# Nanobody variants against RNA polymerase subunit sigma

The target was RNA polymerase subunit sigma from Limnohabitans: MDEVWTIDVVAERFTEAARTARRLPRVTVQGYVSTWPVVAQSELEAYPDREKLYRLPPPSPKDVDLMLEVMQWVQVLELDERHLVWMRAKRYDWREIGKRFGCDRTTAWRRWKRDMQVVTDKLNAKAKPSANRL

The starting nanobody, numbered sequentially along its chain, was: EVQLVESGGGLVQPGGSLTLSCAASGFNLGNALRAWYRQAPGKKRELVAFIVGPTFTDYMDSVKGRFTISRDNAKNSVYLQMNSLRAEDTAVYYCAALIEILGPDSWGQGTLVTVSS

The predicted pose of the binder on its target:
Amino acid sequence: MDEVWTIDVVAERFTEAARTARRLPRVTVQGYVSTWPVVAQSELEAYPDREKLYRLPPPSPKDVDLMLEVMQWVQVLELDERHLVWMRAKRYDWREIGKRFGCDRTTAWRRWKRDMQVVTDKLNAKAKPSANRL
Amino acid sequence: EVQLVESGGGLVQPGGSLTLSCAASGFNLGNALRAWYRQAPGKKRELVAFIVGPTFTDYMDSVKGRFTISRDNAKNSVYLQMNSLRAEDTAVYYCAALIEILGPDSWGQGTLVTVSS
Repeated sequence: MDEVWTIDVVAERFTEAARTARRLPRVTVQGYVSTWPVVAQSELEAYPDREKLYRLPPPSPKDVDLMLEVMQWVQVLELDERHLVWMRAKRYDWREIGKRFGCDRTTAWRRWKRDMQVVTDKLNAKAKPSANRL
Repeated sequence: EVQLVESGGGLVQPGGSLTLSCAASGFNLGNALRAWYRQAPGKKRELVAFIVGPTFTDYMDSVKGRFTISRDNAKNSVYLQMNSLRAEDTAVYYCAALIEILGPDSWGQGTLVTVSS
């Protein structure tokens, strides 16, 4: 079966990349916090052991590789649109995204769909017949 | 703007060792994610090892126990110690860094490692 990228598959990869980023240690680089938000160890220790029962496993090298691939994909978008798609990948609802970008929820969804289409079209334009896929 | 320069590649016999270095300039990367990738001719680029934070590391299965990634924040550098090298380790090795999810990633130009008897 030939593989063709669809918006749904691309959007799922963005969501998975955000989940992987959450499972990595939080780091601070020269005065700003990395975009790798992991629930801080101290924050977990401040709550009862209930958090330890639901702690996410650390990501595998394959998880990190897939995340880094998505981060290369997102660079086809203008910076503001990168913010929007990552906010959605972190599962913010459309009303919250609209507030951040000064638009209503329908406009936020339309921007996101357009952004996903741009990424998807680029991936399909780069994808040659499956003979070169590994 | 961050610039990454790999060094330490070369020709080595099977079973030998090499240390790759990746120096960063233009920005102090600190504990940001650093990774080593490799690409052999005609093959897909693959993640070899990564480090994030002071000590969180992991490796692809085929190099576990043979390769070690480390970080020296004072030199703004990461290293890949490669032991027990095999012919299949022959590739151009690249380092990569990711400061934040929204900014551009950084890649070096690569350093060639050839393992040949």

Structures and outcomes were all computed rather than measured, with each edit's effect inferred from the predicted interface.

1. The first variant, F56->E/L102->Y, was predicted to bind more weakly than the starting design, which remained the incumbent. In the binder's CDR2, F56 had rested against target L24, P25, P58 and P59. In CDR3, L102 had met target R82, H83 and W86, with a backbone hydrogen bond to R82. The variant had no reliable pose. A charged glutamate seemed a poor partner for leucine and prolines, but either edit could have been responsible.

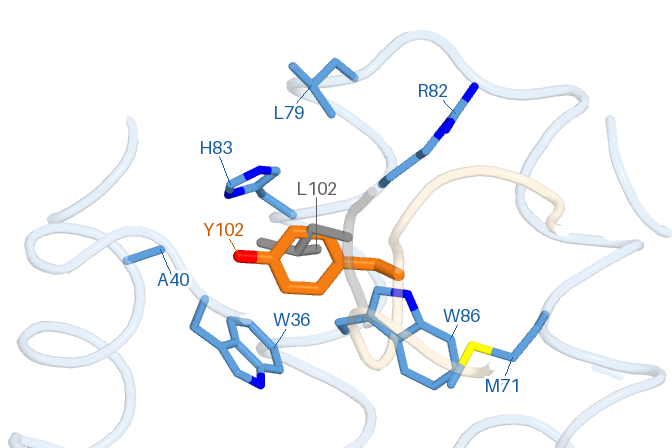
L102->Y is shown near target R82, H83 and W86, with the old side chain gray, the new one orange and target residues blue. The close-ups each come from a single predicted structure, whose polar contacts are dashed; the text follows the consensus of the predictions, so the two can differ.

2. I101->P, in CDR3, also gave weaker predicted binding. The isoleucine had lain against target M71 and W86, and the proline variant could not be placed with confidence. Proline may have cost that nonpolar contact or restricted the loop's backbone.

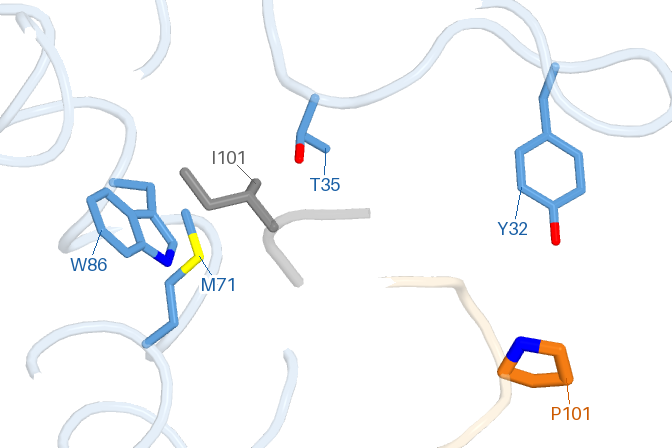
I101->P is laid onto the earlier pose, beside target Y32, T35, M71 and W86.

3. With L33->W, in CDR1, the nanobody was predicted to bind far more weakly. The leucine had touched L68 on a target helix. No dependable pose emerged with tryptophan, whose double ring may have been too large for the space.

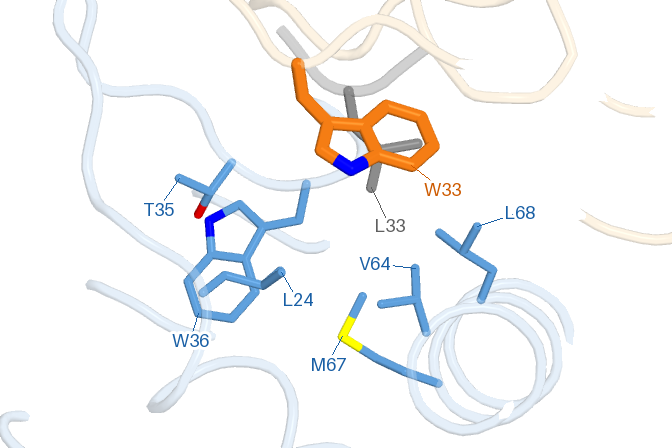
L33->W appears with target L24, W36, V64, M67 and L68.

4. F50->L/E100->R was likewise predicted to bind much more weakly. Binder F50, in CDR2, had covered target P61 and V64, while E100, in CDR3, had only grazed target Y32. The new arrangement was uncertain, and losing the aromatic ring could not be separated from reversing the charge.

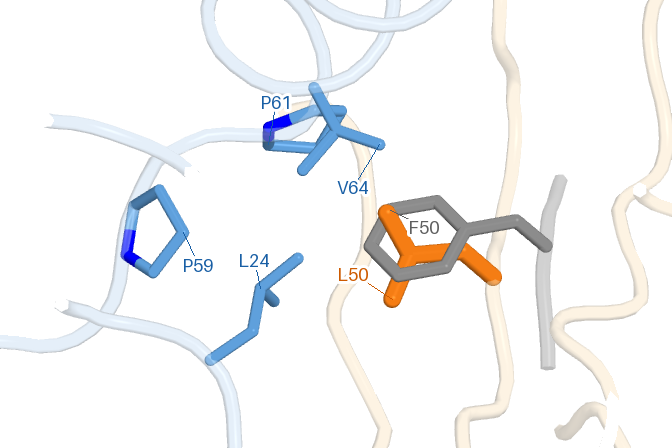
F50->L is drawn among target L24, P59, P61 and V64.

5. For L33->T/I99->D, predicted binding was again far weaker. Binder L33 had contacted target L68, and I99, in CDR3, had leaned on target V29 and Y32. Putting polar groups at two nonpolar contacts was a plausible cause, though there was no trustworthy pose to inspect.

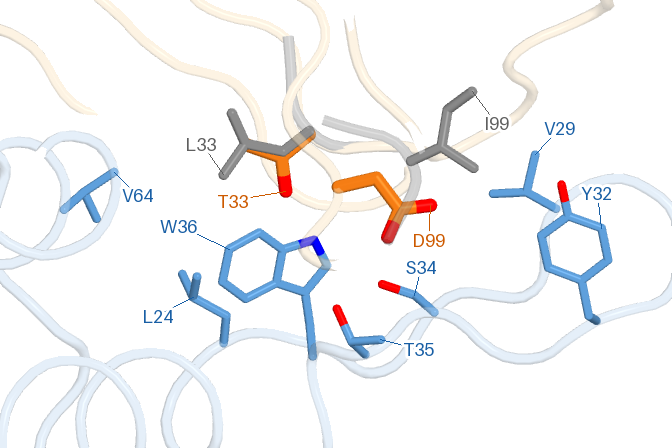
L33->T/I99->D is overlaid on the earlier pose, near target V29, Y32, W36 and V64.

6. A32->W, in CDR1, was predicted to bind more weakly than the incumbent. The alanine had only brushed target V27 and V29, and the variant found no convincing placement. The much larger side chain may have crowded this target loop.

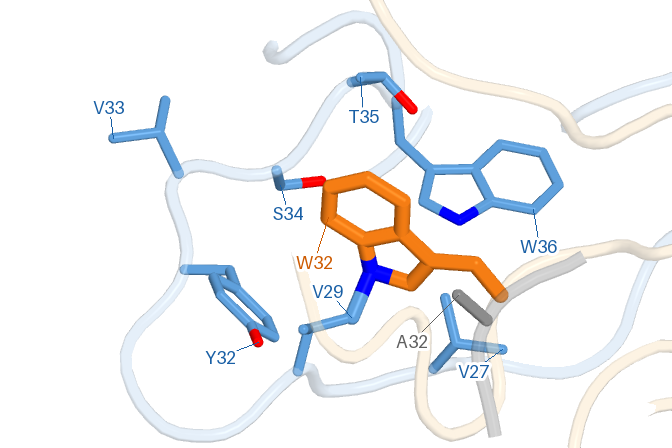
A32->W is shown alongside target V27, V29, Y32 and W36.

7. F50->H/F56->H weakened predicted binding greatly. Between them, these CDR2 phenylalanines had covered target L24, P25, P58, P59, P61 and V64. The variant's pose was unresolved. Histidine kept a ring at each position, but a smaller, more polar one, which probably suited this nonpolar surface less well.

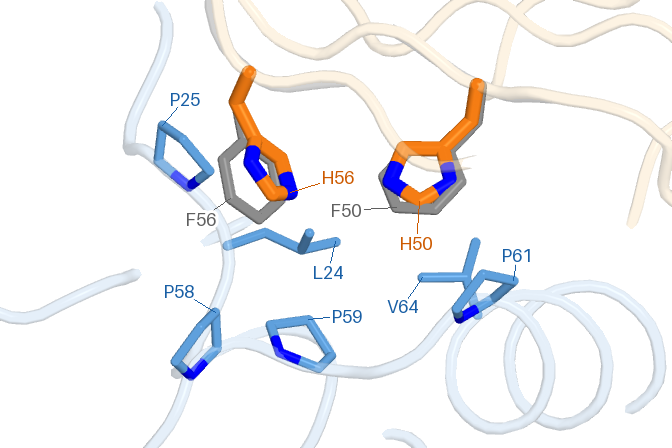
F50->H/F56->H is laid onto the earlier pose, with target L24, P25, P58, P59, P61 and V64.

8. E100->G was predicted to bind more tightly and became the incumbent. The glutamate had skimmed target Y32, and the glycine merely skimmed target S34, while binder F56 lost its contact with target P59. These contacts did not explain the gain. Removing a charge or freeing the CDR3 backbone might have helped.

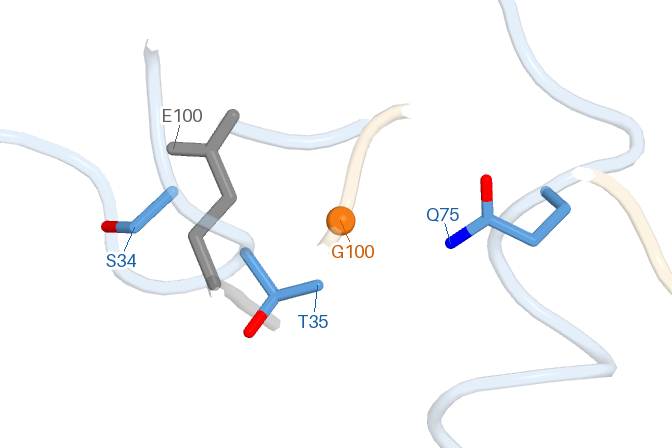
E100->G is shown near target S34, T35 and Q75, with the old binder laid onto the new pose.

9. Adding I101->N/G103->T in CDR3 left predicted binding about the same, and the pair was not kept. In this incumbent, binder I101 only grazed target R82, and asparagine made no steady contact. Binder position 103 traded a faint touch on target Q75 for one on Q72. The pose shifted, and binder N31 and Y37 came away from target V27 and L68, respectively. Both edited positions apparently had little contact to lose.

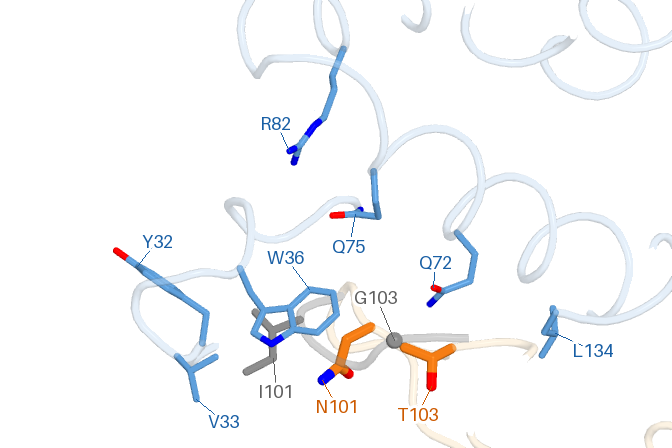
I101->N/G103->T appears with target Y32, W36, Q72, Q75 and R82.

10. F50->Q was predicted to bind far more weakly than the incumbent. The binder's ring had sat against target P61 and V64, and glutamine yielded no credible pose. This single edit suggested that a polar amide could not replace a broad hydrophobic face there.

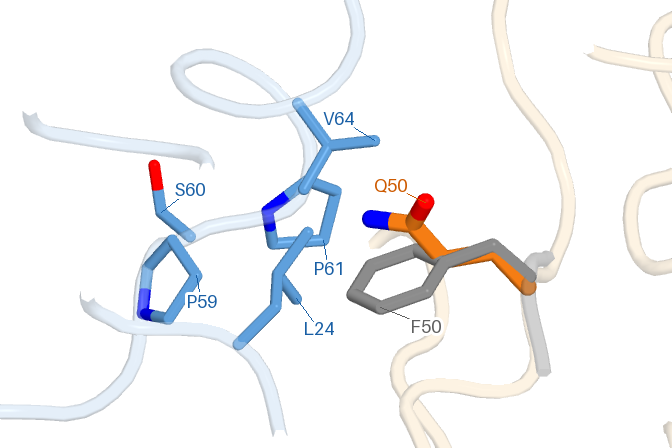
F50->Q is overlaid on the earlier pose, beside target L24, P59, P61 and V64.

11. G26->D/Y59->N made little difference to predicted binding, so the incumbent stayed. In CDR1, G26's backbone hydrogen bond to target Y32 disappeared, while position 59 in CDR2 remained at the fringe of target P61. As the pose moved, binder N31 left target V27, and framework Y37 lost its hydrogen bond and packing with target D65. Binder M60 gained contact with target P61, perhaps offsetting some of those losses.

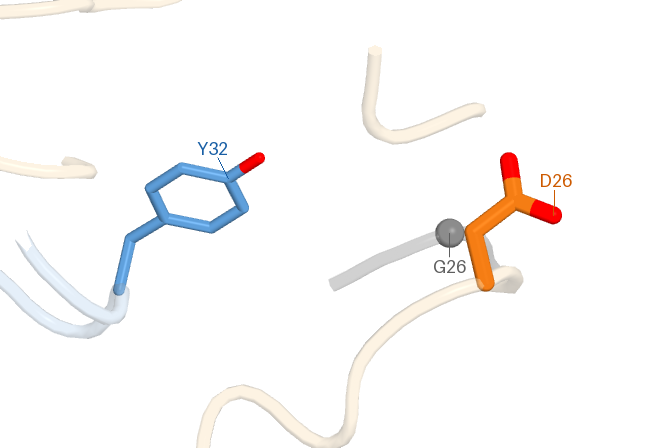
G26->D is drawn beside target Y32.

12. With F56->I, the binder was predicted to hold the target more weakly. Phenylalanine had reached target L24, P25 and P58, whereas isoleucine reached only the two prolines. Hydrophobicity alone seemed insufficient here, with the wider ring better able to span the two target loops.

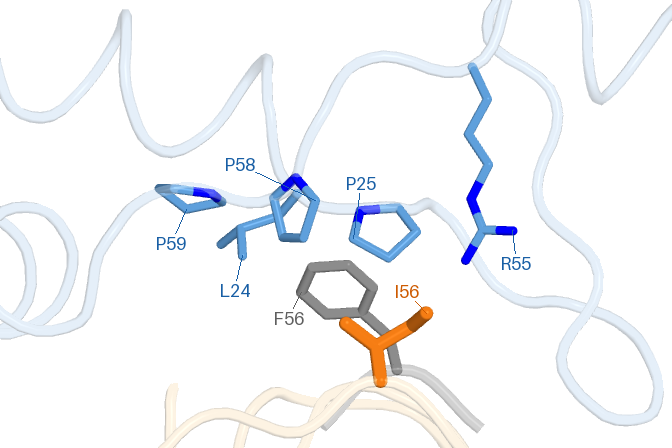
F56->I is shown among target L24, P25, P58 and P59.

13. G53->F, in CDR2, also weakened predicted binding. A marginal contact with target V27 gave way to a marginal one with P25. Meanwhile binder F56 lost target L24 and P25, and binder N31 lost target V27. The added ring appeared to displace useful neighbours while contributing little itself.

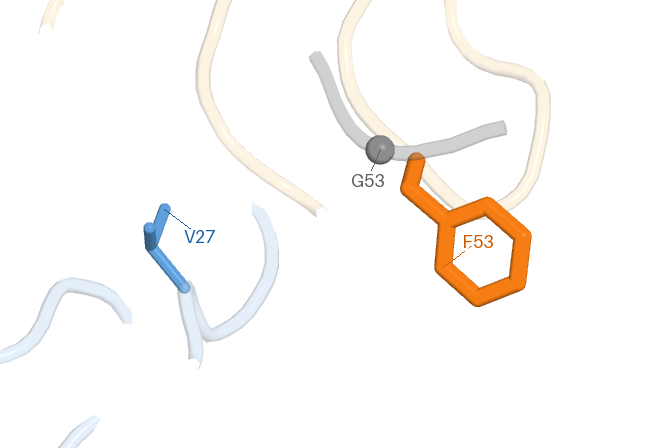
G53->F appears next to target V27.

14. D105->V, in CDR3, was predicted to bind more tightly, and it joined E100->G in the incumbent. The aspartate had hydrogen-bonded to target Q72 and Q75 in the starting design, but by now only brushed Q72. In a shifted pose, valine settled against target L68 and M71 and made a backbone hydrogen bond to Q75. Binder L102 gained contacts with target M71 and W86, as did binder P104 with target Q75. A nonpolar side chain probably matched this helix face better than a charged one.

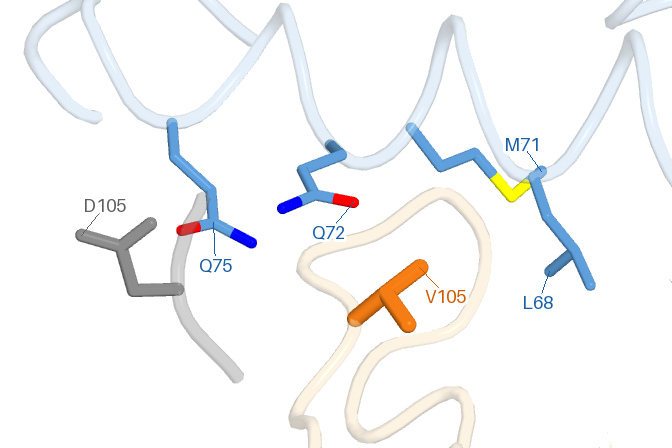
D105->V is shown with target L68, M71, Q72 and Q75, with the old binder laid onto the new pose.

15. D58->N/I99->L tightened predicted binding further, and both edits were carried forward. In CDR2, asparagine kept the aspartate's contact with target P61 and added a hydrogen bond to the backbone of target P59. Its amide could donate such a bond, as a carboxylate could not. Binder position 99 went from grazing target Y32 to having no steady contact. Binder L33, F50 and F56 gained target V64, L24 and P59, respectively, while binder Y37 lost target L68. The new hydrogen bond was a plausible explanation, but neither edit was tested alone.

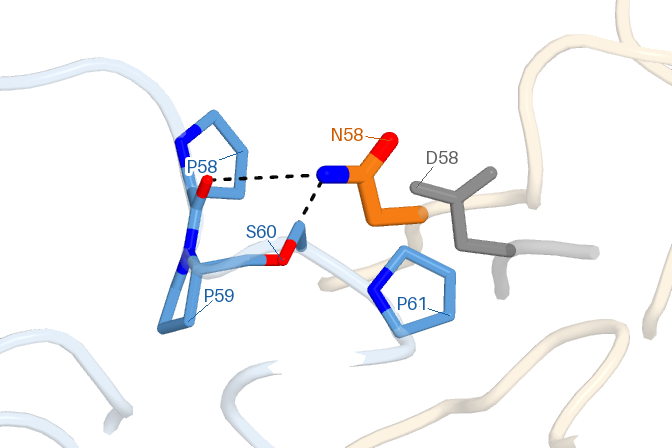
D58->N is drawn beside target P58, P59, S60 and P61.

16. F50->L, now on its own, was predicted to bind more weakly, and the incumbent stood. Leucine retained target P61 and V64 but missed L24, and binder L33 lost target V64. As at position 56, a smaller aliphatic side chain seemed to cover only part of the ring's surface.

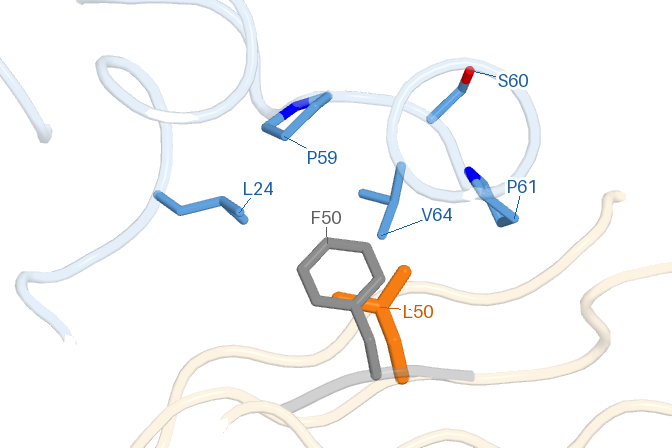
F50->L is shown with target L24, P59, S60, P61 and V64.

The best design overall carried D58->N/I99->L/E100->G/D105->V. It had a confidently modelled interface and was predicted to bind far more tightly than the start. Its sequence was: EVQLVESGGGLVQPGGSLTLSCAASGFNLGNALRAWYRQAPGKKRELVAFIVGPTFTNYMDSVKGRFTISRDNAKNSVYLQMNSLRAEDTAVYYCAALLGILGPVSWGQGTLVTVSS

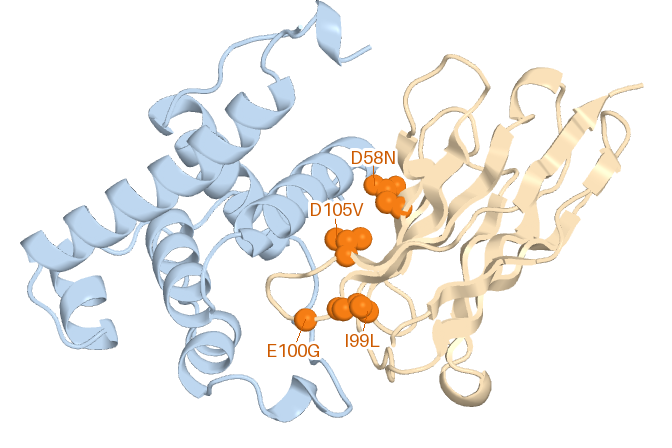
The whole final complex is shown with the target pale blue, the binder pale orange and the side chains that differ from the start as orange spheres.

The predictions favored a binder that covered this target's nonpolar surfaces and added a few hydrogen bonds around them. In CDR2, that meant phenylalanine at both 50 and 56, spread over target L24, V64 and the nearby prolines. Asparagine at 58 bonded to the target backbone, although it was favored only as a pair with leucine at 99. In CDR3, the preference was for glycine at 100 and a nonpolar valine at 105, against target L68.

Binder L98, L102 and P104 extended the final interface over target L68, M71, Q75, R82, H83 and W86. Binder L33 and framework Y37 and L47 met the target helix at P61, V64 and D65, while binder F27, N28 and V52 lay along the target stretch from P25 to V33. Most of these supporting positions were never edited alone, so their individual importance remained uncertain.

The predictions argued against smaller or polar replacements for the two CDR2 phenylalanines, bulky aromatics at binder positions 32, 33 and 53, proline at 101, and making 33 and 99 polar together.